Client: The target is a bacterial BrnT family toxin: MSAEFDPKKDAANIKKHGVSLAEGDGVLNDPLALTVEDVAAEGEQRFVTIGMNTFGSLMVVIHTPRGRGSRVISARKADPTEKRDYEKNV

The starting nanobody is: QWQLVESGGGLVQAGGSLRLSCTASGFALSNFDNGWYRQTAGNEREWVAFIARNSFRLKADSVKGRFTISRDNAKNTVYLQMNSLKPEDTAVYYCAAIYMGPSKDSWGQGTPVTVSS

In silico complex, binder last:
């Protein structure tokens, strides 16, 4: 199930992280993905997920529920420490 | 009963280091995802770092390379090692035990950190 995103947030994410929010597609469908809730978020729930995208890159995405799916707010490549932690889980 | 107690905050000059501790009583931290958050006046709390119950770690971009989260299950304590501190790190730091589901989360009372230039 594809995630949606805001074009303005996508432009900001490219400027900040050098990747499009579209590169977070597939991360939420990774069966080995790991998710933690950001419980300080007011209003909508907010989650942080690490997982593999459809192109085989390990990404960290911030997202919020939208209907039956999700809206991606931020995406970046995982750093080496996060990659090692993910690989231990497999 | 169930409590989280943060400690280790204080006044430090920019470039300095602090180690925050959060000790749980009445429950095992390892059964929850754990997190450090921070809050400045007039703003919502923002996440700083997470450590999942399986020990997977996540960090916010603003602290990447400077802060490290860890957990000692034998001491029922989660830590935040803060290095290369900057004035913008000034905040009250909170520890949280996070349950993924409909249950409410647990927070400590906070430990203030002030970084002077």
């Amino acid at each position: 199930m594809s995630a949606e995103f805001d074009p303005k947030k996508d432009a900001a994410n490219i400027k900040k992280h050098g990747v499009s929010l579209a590169e977070g597609d597939g991360v939420l469908n990774d069966p080995l993905a790991l998710t933690v809730e950001d419980v300080a978020a007011e209003g909508e729930q907010r989650f942080v997920t690490i997982g593999m995208n459809t192109f085989g890159s390990l990404m960290v995405v911030i997202h919020t529920p939208r209907g039956r799916g999700s809206r991606v707010i931020s995406a970046r490549k995982a750093d080496p420490t996060e990659k090692r932690d993910y690989e231990k889980n497999v | 009963q169930w409590q989280l107690v943060e400690s280790g905050g204080g006044l430090v000059q920019a470039g300095g280091s602090l180690r925050l501790s959060c000790t749980a009583s009445g429950f095992a931290l390892s059964n929850f995802d754990n997190g450090w958050y921070r809050q400045t006046a007039g703003n919502e709390r923002e996440w700083v770092a997470f450590i999942a119950r399986n020990s997977f770690r996540l960090k916010a971009d603003s602290v990447k390379g400077r802060f490290t989260i860890s957990r000692d299950n034998a001491k029922n304590t989660v830590y935040l090692q803060m290095n290369s501190l900057k004035p913008e790190d000034t905040a009250v730091y909170y520890c949280a035990a996070i349950y993924m589901g409909p249950s409410k989360d647990s927070w400590g009372q906070g430990t203030p950190v002030t970084v002077s230039s």

Consultant: Every structure and binding effect here comes from computation, not experiment.

Client: The first round changes F to V at position 56 in CDR2, where phenylalanine contacts target L34, I50, E82, D85 and Y86. True or false: predicted binding weakens.

Consultant: False; it is far tighter, and this variant becomes the incumbent. Valine keeps only target L34 and D85. A smaller hydrophobic group may fit more comfortably between the target's strands and helix.

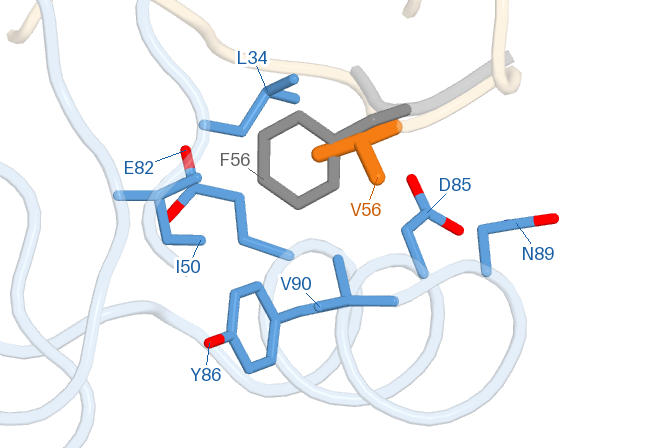
F to V at position 56 near target L34, D85 and Y86, with the old side chain gray, the new orange and target residues blue. The close-ups each come from a single predicted structure, whose polar contacts are dashed; the description keeps to bonds found in a majority of the models.

Client: In CDR2, V56 touches target L34 and D85, while K59 salt-bridges target D79. What's the outcome of V to I at position 56 with K to Y at position 59?

Consultant: A large predicted reduction. Isoleucine adds target Y86 and N89, while tyrosine keeps backbone hydrogen bonds to target R76 and E82 but loses the salt bridge. Lost charge or extra bulk could be responsible; the mutations aren't separated.

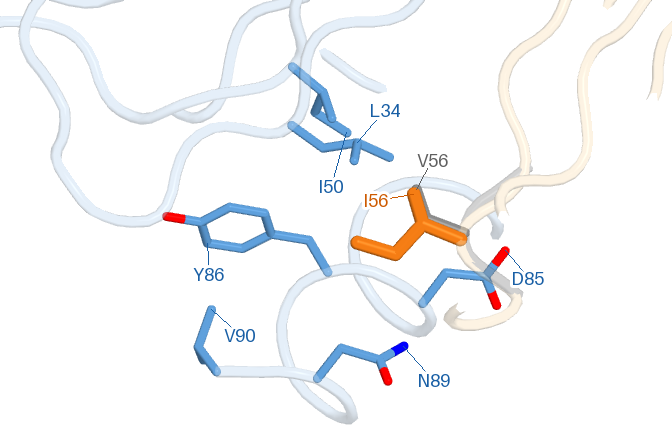
V to I at position 56, near target L34, Y86 and N89.

Client: D33 in CDR1 rests against target V36. Might D to I at position 33 bind more poorly?

Consultant: Yes, poorer binding is expected. Isoleucine still meets V36, but binder F50 loses target D38 and V48, so the branched side chain may disturb neighboring packing.

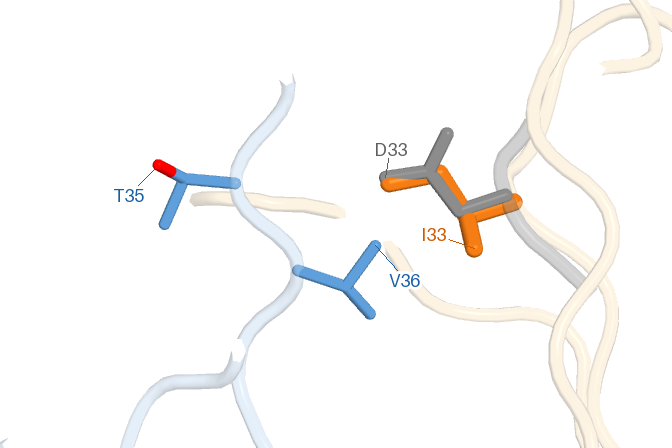
D to I at position 33, beside target T35 and V36.

Client: N54 in CDR2 only grazes target L34, N89 and V90. True or false: N to P at position 54 loosens binding.

Consultant: False; tighter binding is predicted, and the incumbent adopts it. Proline lies against target N89, binder S55 hydrogen-bonds to that residue, and binder V56 gains target I50 and Y86. Replacing asparagine may help the loop settle.

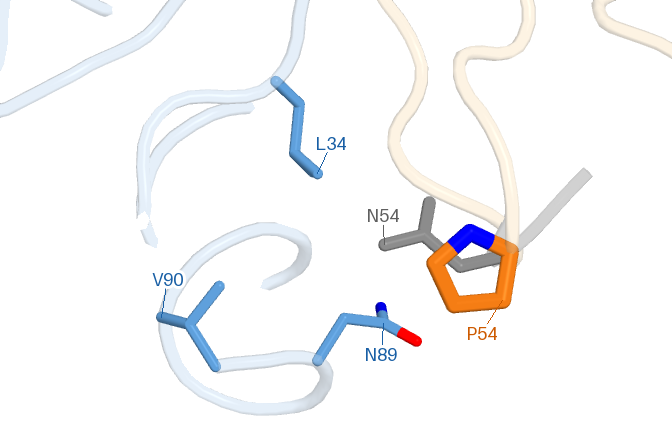
N to P at position 54, near target L34, N89 and V90.

Client: R57 in CDR2 holds target D85 through a salt bridge and a backbone hydrogen bond. What comes of R to A at position 57?

Consultant: No meaningful predicted shift, so the incumbent stays. The salt bridge goes but the backbone bond survives, suggesting the charge is dispensable.

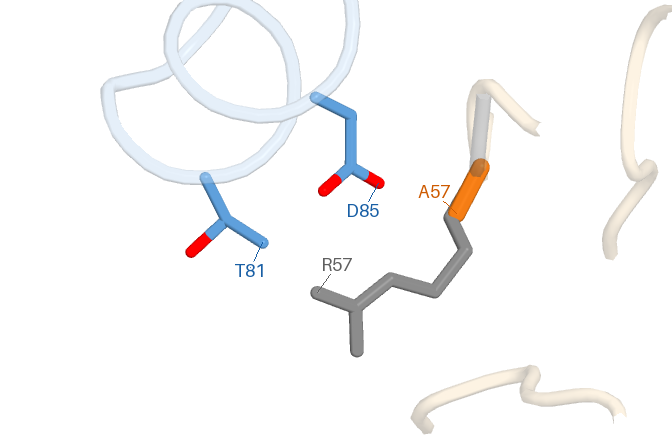
R to A at position 57, near target T81 and D85.

Client: M100 in CDR3 has no stable target partner. Might M to F at position 100 weaken binding?

Consultant: No; predicted binding is similar, and methionine stays. The ring reaches target E37 and F47, but these contacts bring no evident benefit.

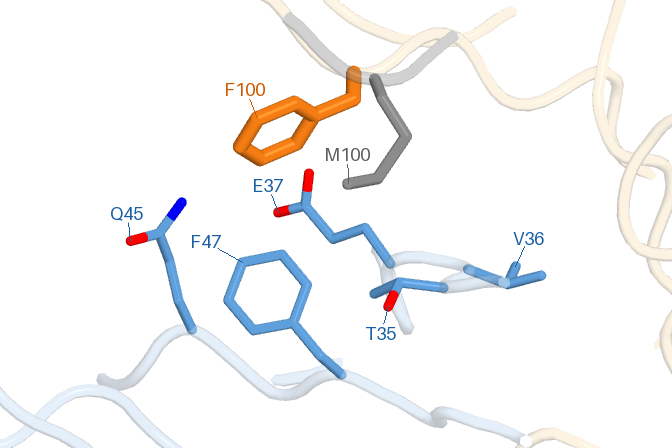
M to F at position 100, near target E37 and F47.

Client: F50 in CDR2 covers target V36, D38 and V48. True or false: F to R at position 50 weakens binding.

Consultant: True, predicted binding is far weaker, and no reliable arrangement of the complex emerges. A charged group probably suits those valines poorly, despite the nearby aspartate.

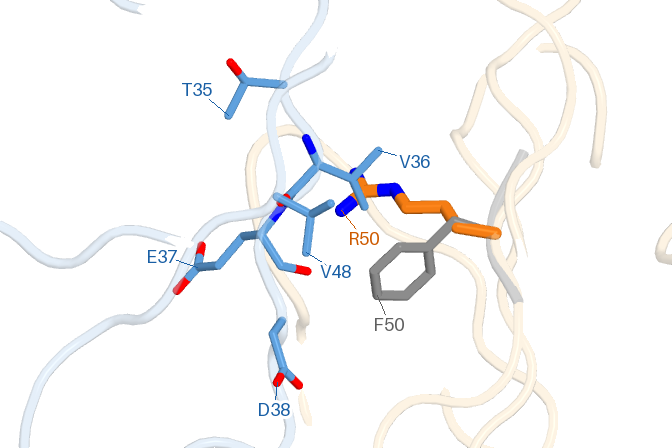
F to R at position 50, overlaid on the incumbent's pose near target V36, D38 and V48.

Client: Binder P54 touches target N89, while binder M100 remains unengaged. What's the outcome of P to N at position 54 with M to Q at position 100?

Consultant: A predicted reduction. Asparagine contacts N89 and adds a backbone hydrogen bond, while glutamine finds no steady partner. The earlier gains at binder S55 and V56 vanish. Since position 54 mattered alone, the reversal is the likelier cause.

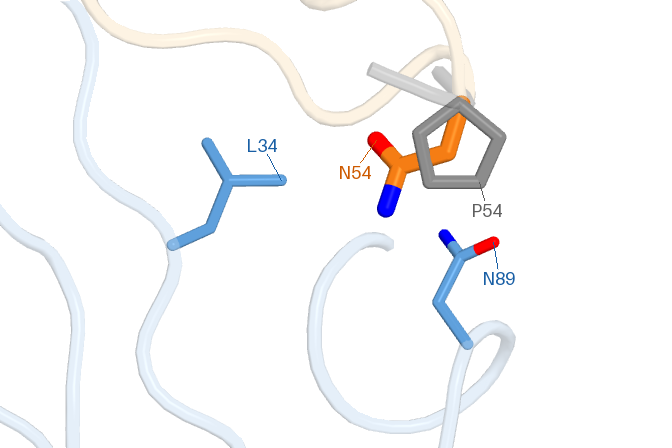
P to N at position 54, near target L34 and N89.

Client: L58 in CDR2 nestles against target I50 and E82. Might L to H at position 58 bind more poorly?

Consultant: Yes, far poorer binding is expected, and the binder's placement becomes uncertain. A polar ring probably cannot replace leucine against the hydrophobic I50.

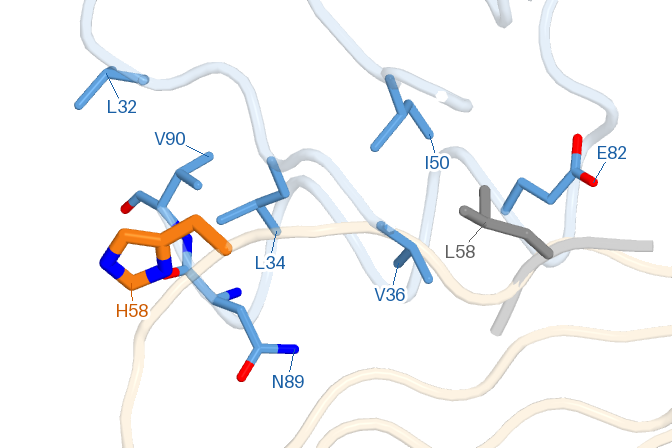
L to H at position 58, overlaid on the incumbent's pose near target L34, I50 and E82.

Client: Back to the binder's unengaged M100. True or false: M to A at position 100 weakens binding.

Consultant: False; computed binding is roughly equal, and the incumbent stands. Alanine also lacks a lasting contact, so this side chain seems to matter little.

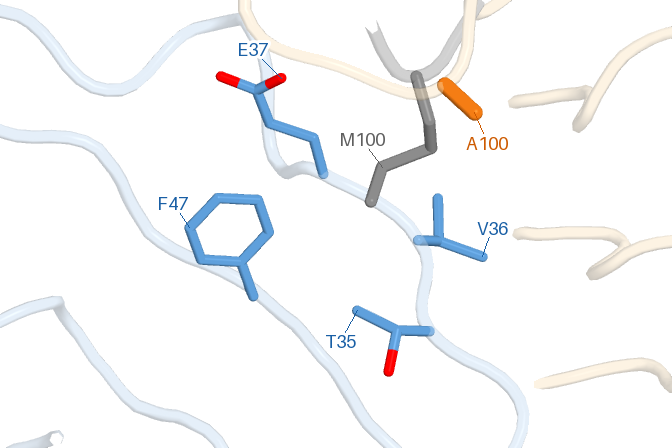
M to A at position 100, near target E37 and F47.

Client: A52 in CDR2 hardly reaches target L34 and V36, and D105 in CDR3 skims target V39. What comes of A to L at position 52 with D to A at position 105?

Consultant: A predicted improvement, and both join the incumbent. Leucine spans target L34, T35 and V36, alanine meets V39, and binder I98 gains target V36. Filling space and removing a charge beside valine could both help, though neither is isolated.

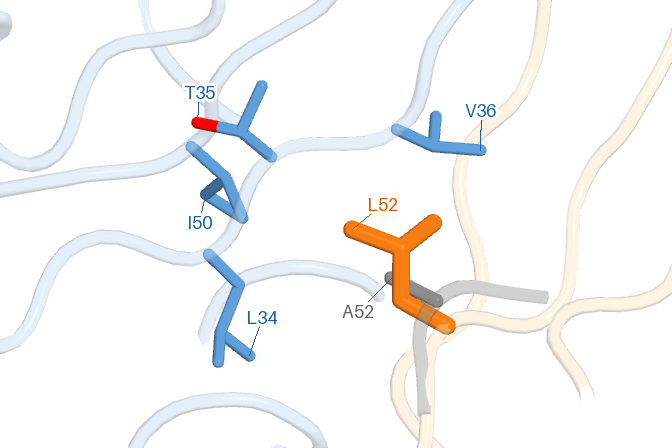
A to L at position 52, near target L34, T35 and V36.

Client: Binder V56 now contacts target L34, I50, D85, Y86 and N89, and I98 in CDR3 touches target V36 and V39. Might V to E at position 56 with I to V at position 98 bind more poorly?

Consultant: Yes, much poorer binding is expected, with no trustworthy structure to inspect. Burying glutamate is a plausible cause, but shortening residue 98 could contribute.

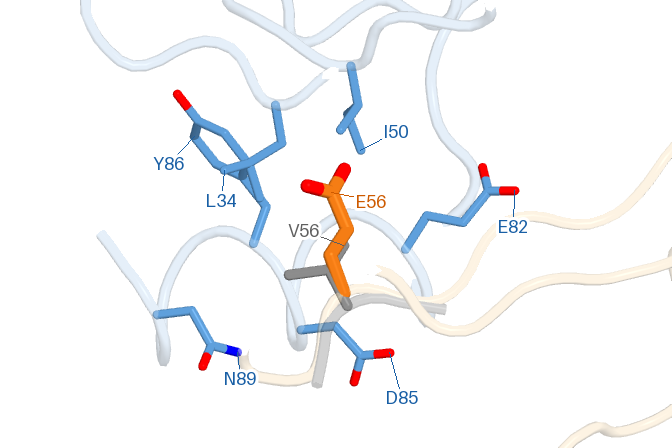
V to E at position 56, overlaid on the incumbent's pose near target L34, I50 and D85.

Client: S55 in CDR2 now only brushes target D85 and N89. True or false: S to G at position 55 loosens binding.

Consultant: False; predicted binding is about equal, and serine stays. Glycine just grazes D85, suggesting the serine side chain adds little.

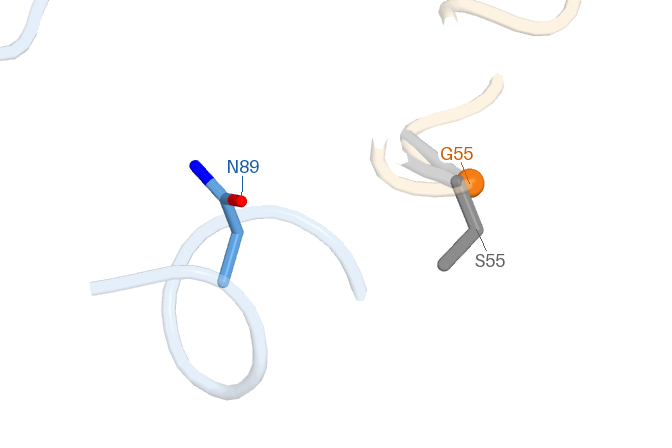
S to G at position 55, near target N89.

Client: R53 in CDR2 scarcely meets target L34. What's the outcome of R to L at position 53?

Consultant: No meaningful computed shift, so arginine remains. Leucine makes equally little contact, probably because this position lies at the interface's edge.

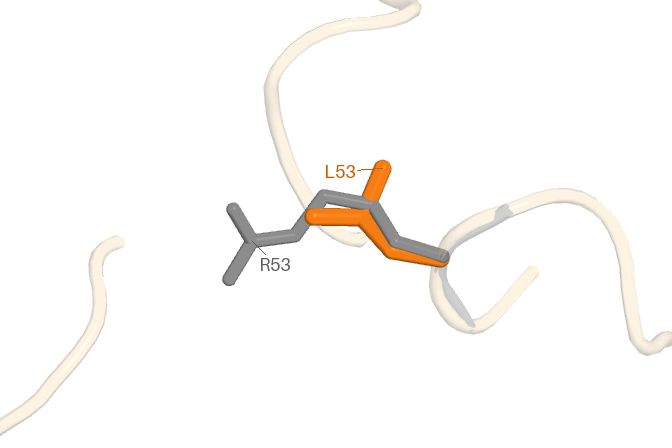
R to L at position 53, with no target residue close enough to draw.

Client: Binder S55 skims target D85 and N89, and binder I98 contacts target V36 and V39. Might S to F at position 55 with I to L at position 98 weaken binding?

Consultant: No; similar binding is expected, and neither is kept. Phenylalanine lies against target D85, K88 and N89, while leucine keeps V39 but loses V36. The effects may cancel, or both may be small.

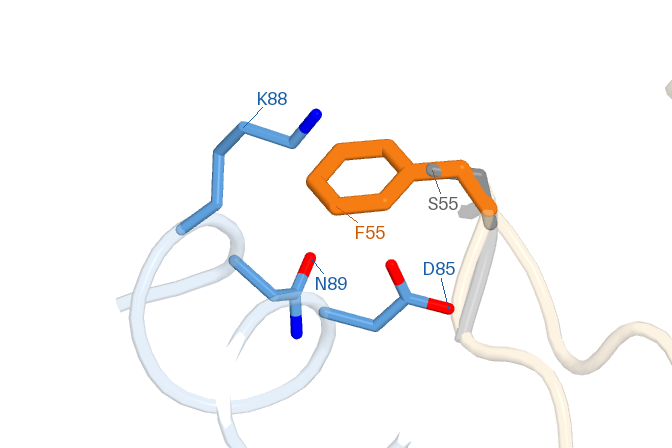
S to F at position 55, near target D85, K88 and N89.

Client: Binder V56 still sits among target L34, I50, D85, Y86 and N89. True or false: V to E at position 56, alone, weakens binding.

Consultant: True, predicted binding falls sharply, again without a dependable placement. This mutation is damaging by itself, probably because it forces a negative charge among hydrophobic residues and beside target D85.

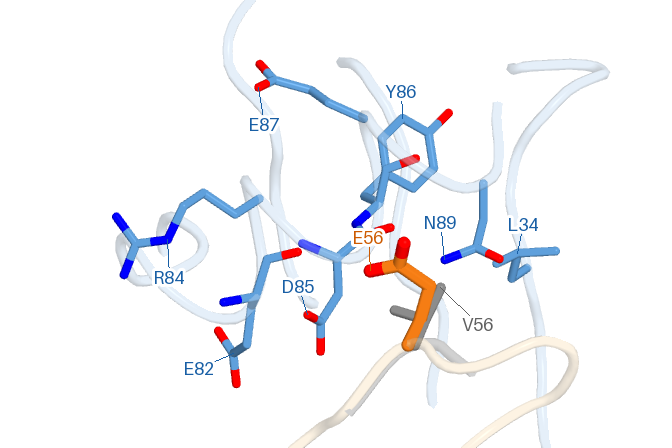
V to E at position 56, overlaid on the incumbent's pose near target L34, E82 and D85.

Client: Binder F50 currently rests on target V36. What comes of F to Y at position 50?

Consultant: No meaningful predicted shift, so phenylalanine stays. Tyrosine touches target V36 and V48. Unlike arginine, it preserves the aromatic ring that seems to suit this patch.

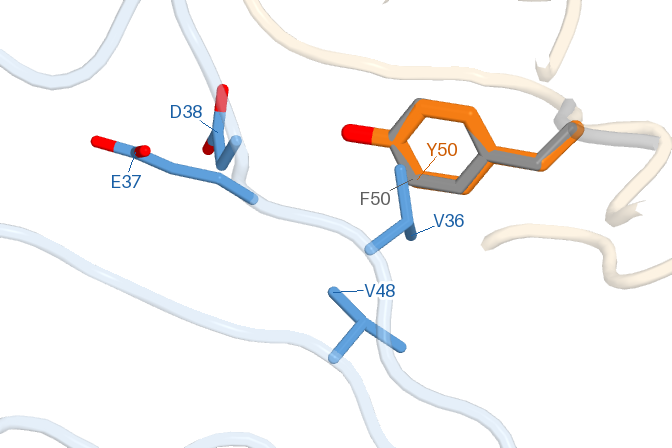
F to Y at position 50, near target V36, D38 and V48.

Client: Binder L52 spans target L34 through V36, and binder L58 meets target I50 and E82. Might L to Y at position 52 with L to G at position 58 bind more poorly?

Consultant: Yes, far poorer binding is expected, and the new contacts cannot be assigned reliably. Tyrosine may crowd the strand, while glycine removes hydrophobic packing; this round cannot apportion the loss.

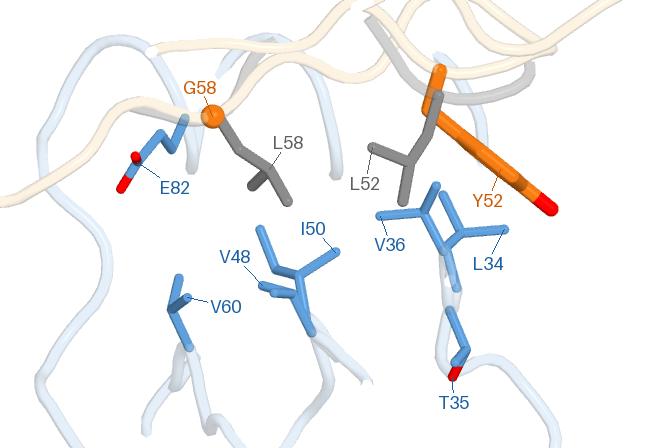
L to Y at position 52 and L to G at position 58, overlaid on the incumbent's pose near target L34, V36 and I50.

Client: Binder P54 leans on target N89. True or false: P to S at position 54 weakens binding.

Consultant: False; modelled binding is roughly equal, and proline stays. Serine only brushes target L34 and N89, so the earlier gain may owe more to removing asparagine than to proline's rigidity. The contacts don't settle why.

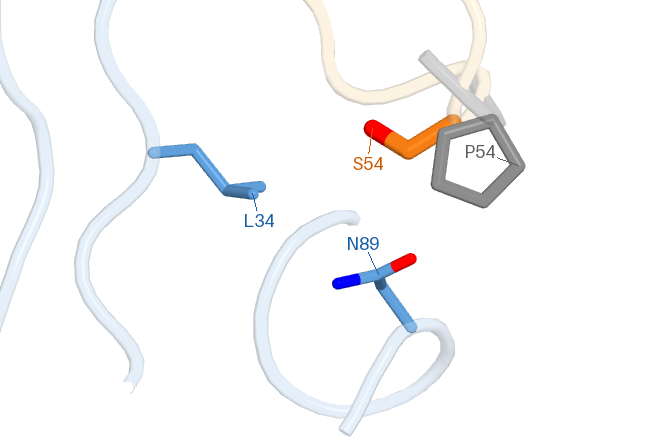
P to S at position 54, near target L34 and N89.

Client: Which design is best overall?

Consultant: The incumbent carrying L52, P54, V56 and A105, predicted to bind far better than the start: QWQLVESGGGLVQAGGSLRLSCTASGFALSNFDNGWYRQTAGNEREWVAFILRPSVRLKADSVKGRFTISRDNAKNTVYLQMNSLKPEDTAVYYCAAIYMGPSKASWGQGTPVTVSS

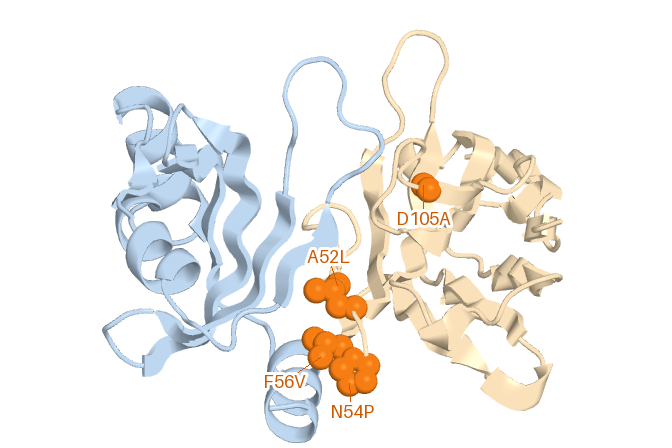
The whole final complex, with the target pale blue, the binder pale orange and side chains differing from the start as orange spheres.

Client: What does this target want from a binder?

Consultant: The predictions favor well-sized hydrophobic side chains in CDR2 against target L34, V36 and I50: an aromatic ring at binder position 50, compact valine at 56 and leucine at 58. Leucine at 52 with alanine at 105 is favored as a pair, and position 54 prefers proline or serine to asparagine.

Around that core, binder Y37 and W107 cover target V39 and A40, binder K59 pairs with target D79, and binder D61 with target K16 and R76, though none is varied alone. Binder positions 53, 55, 57 and 100 tolerate the replacements tried, and extra contacts there need not help.

The predictions disfavor charged or polar replacements in the binder's core, namely arginine at 50, glutamate at 56 and histidine at 58, along with bulky phenylalanine at 56 and isoleucine in place of aspartate at 33.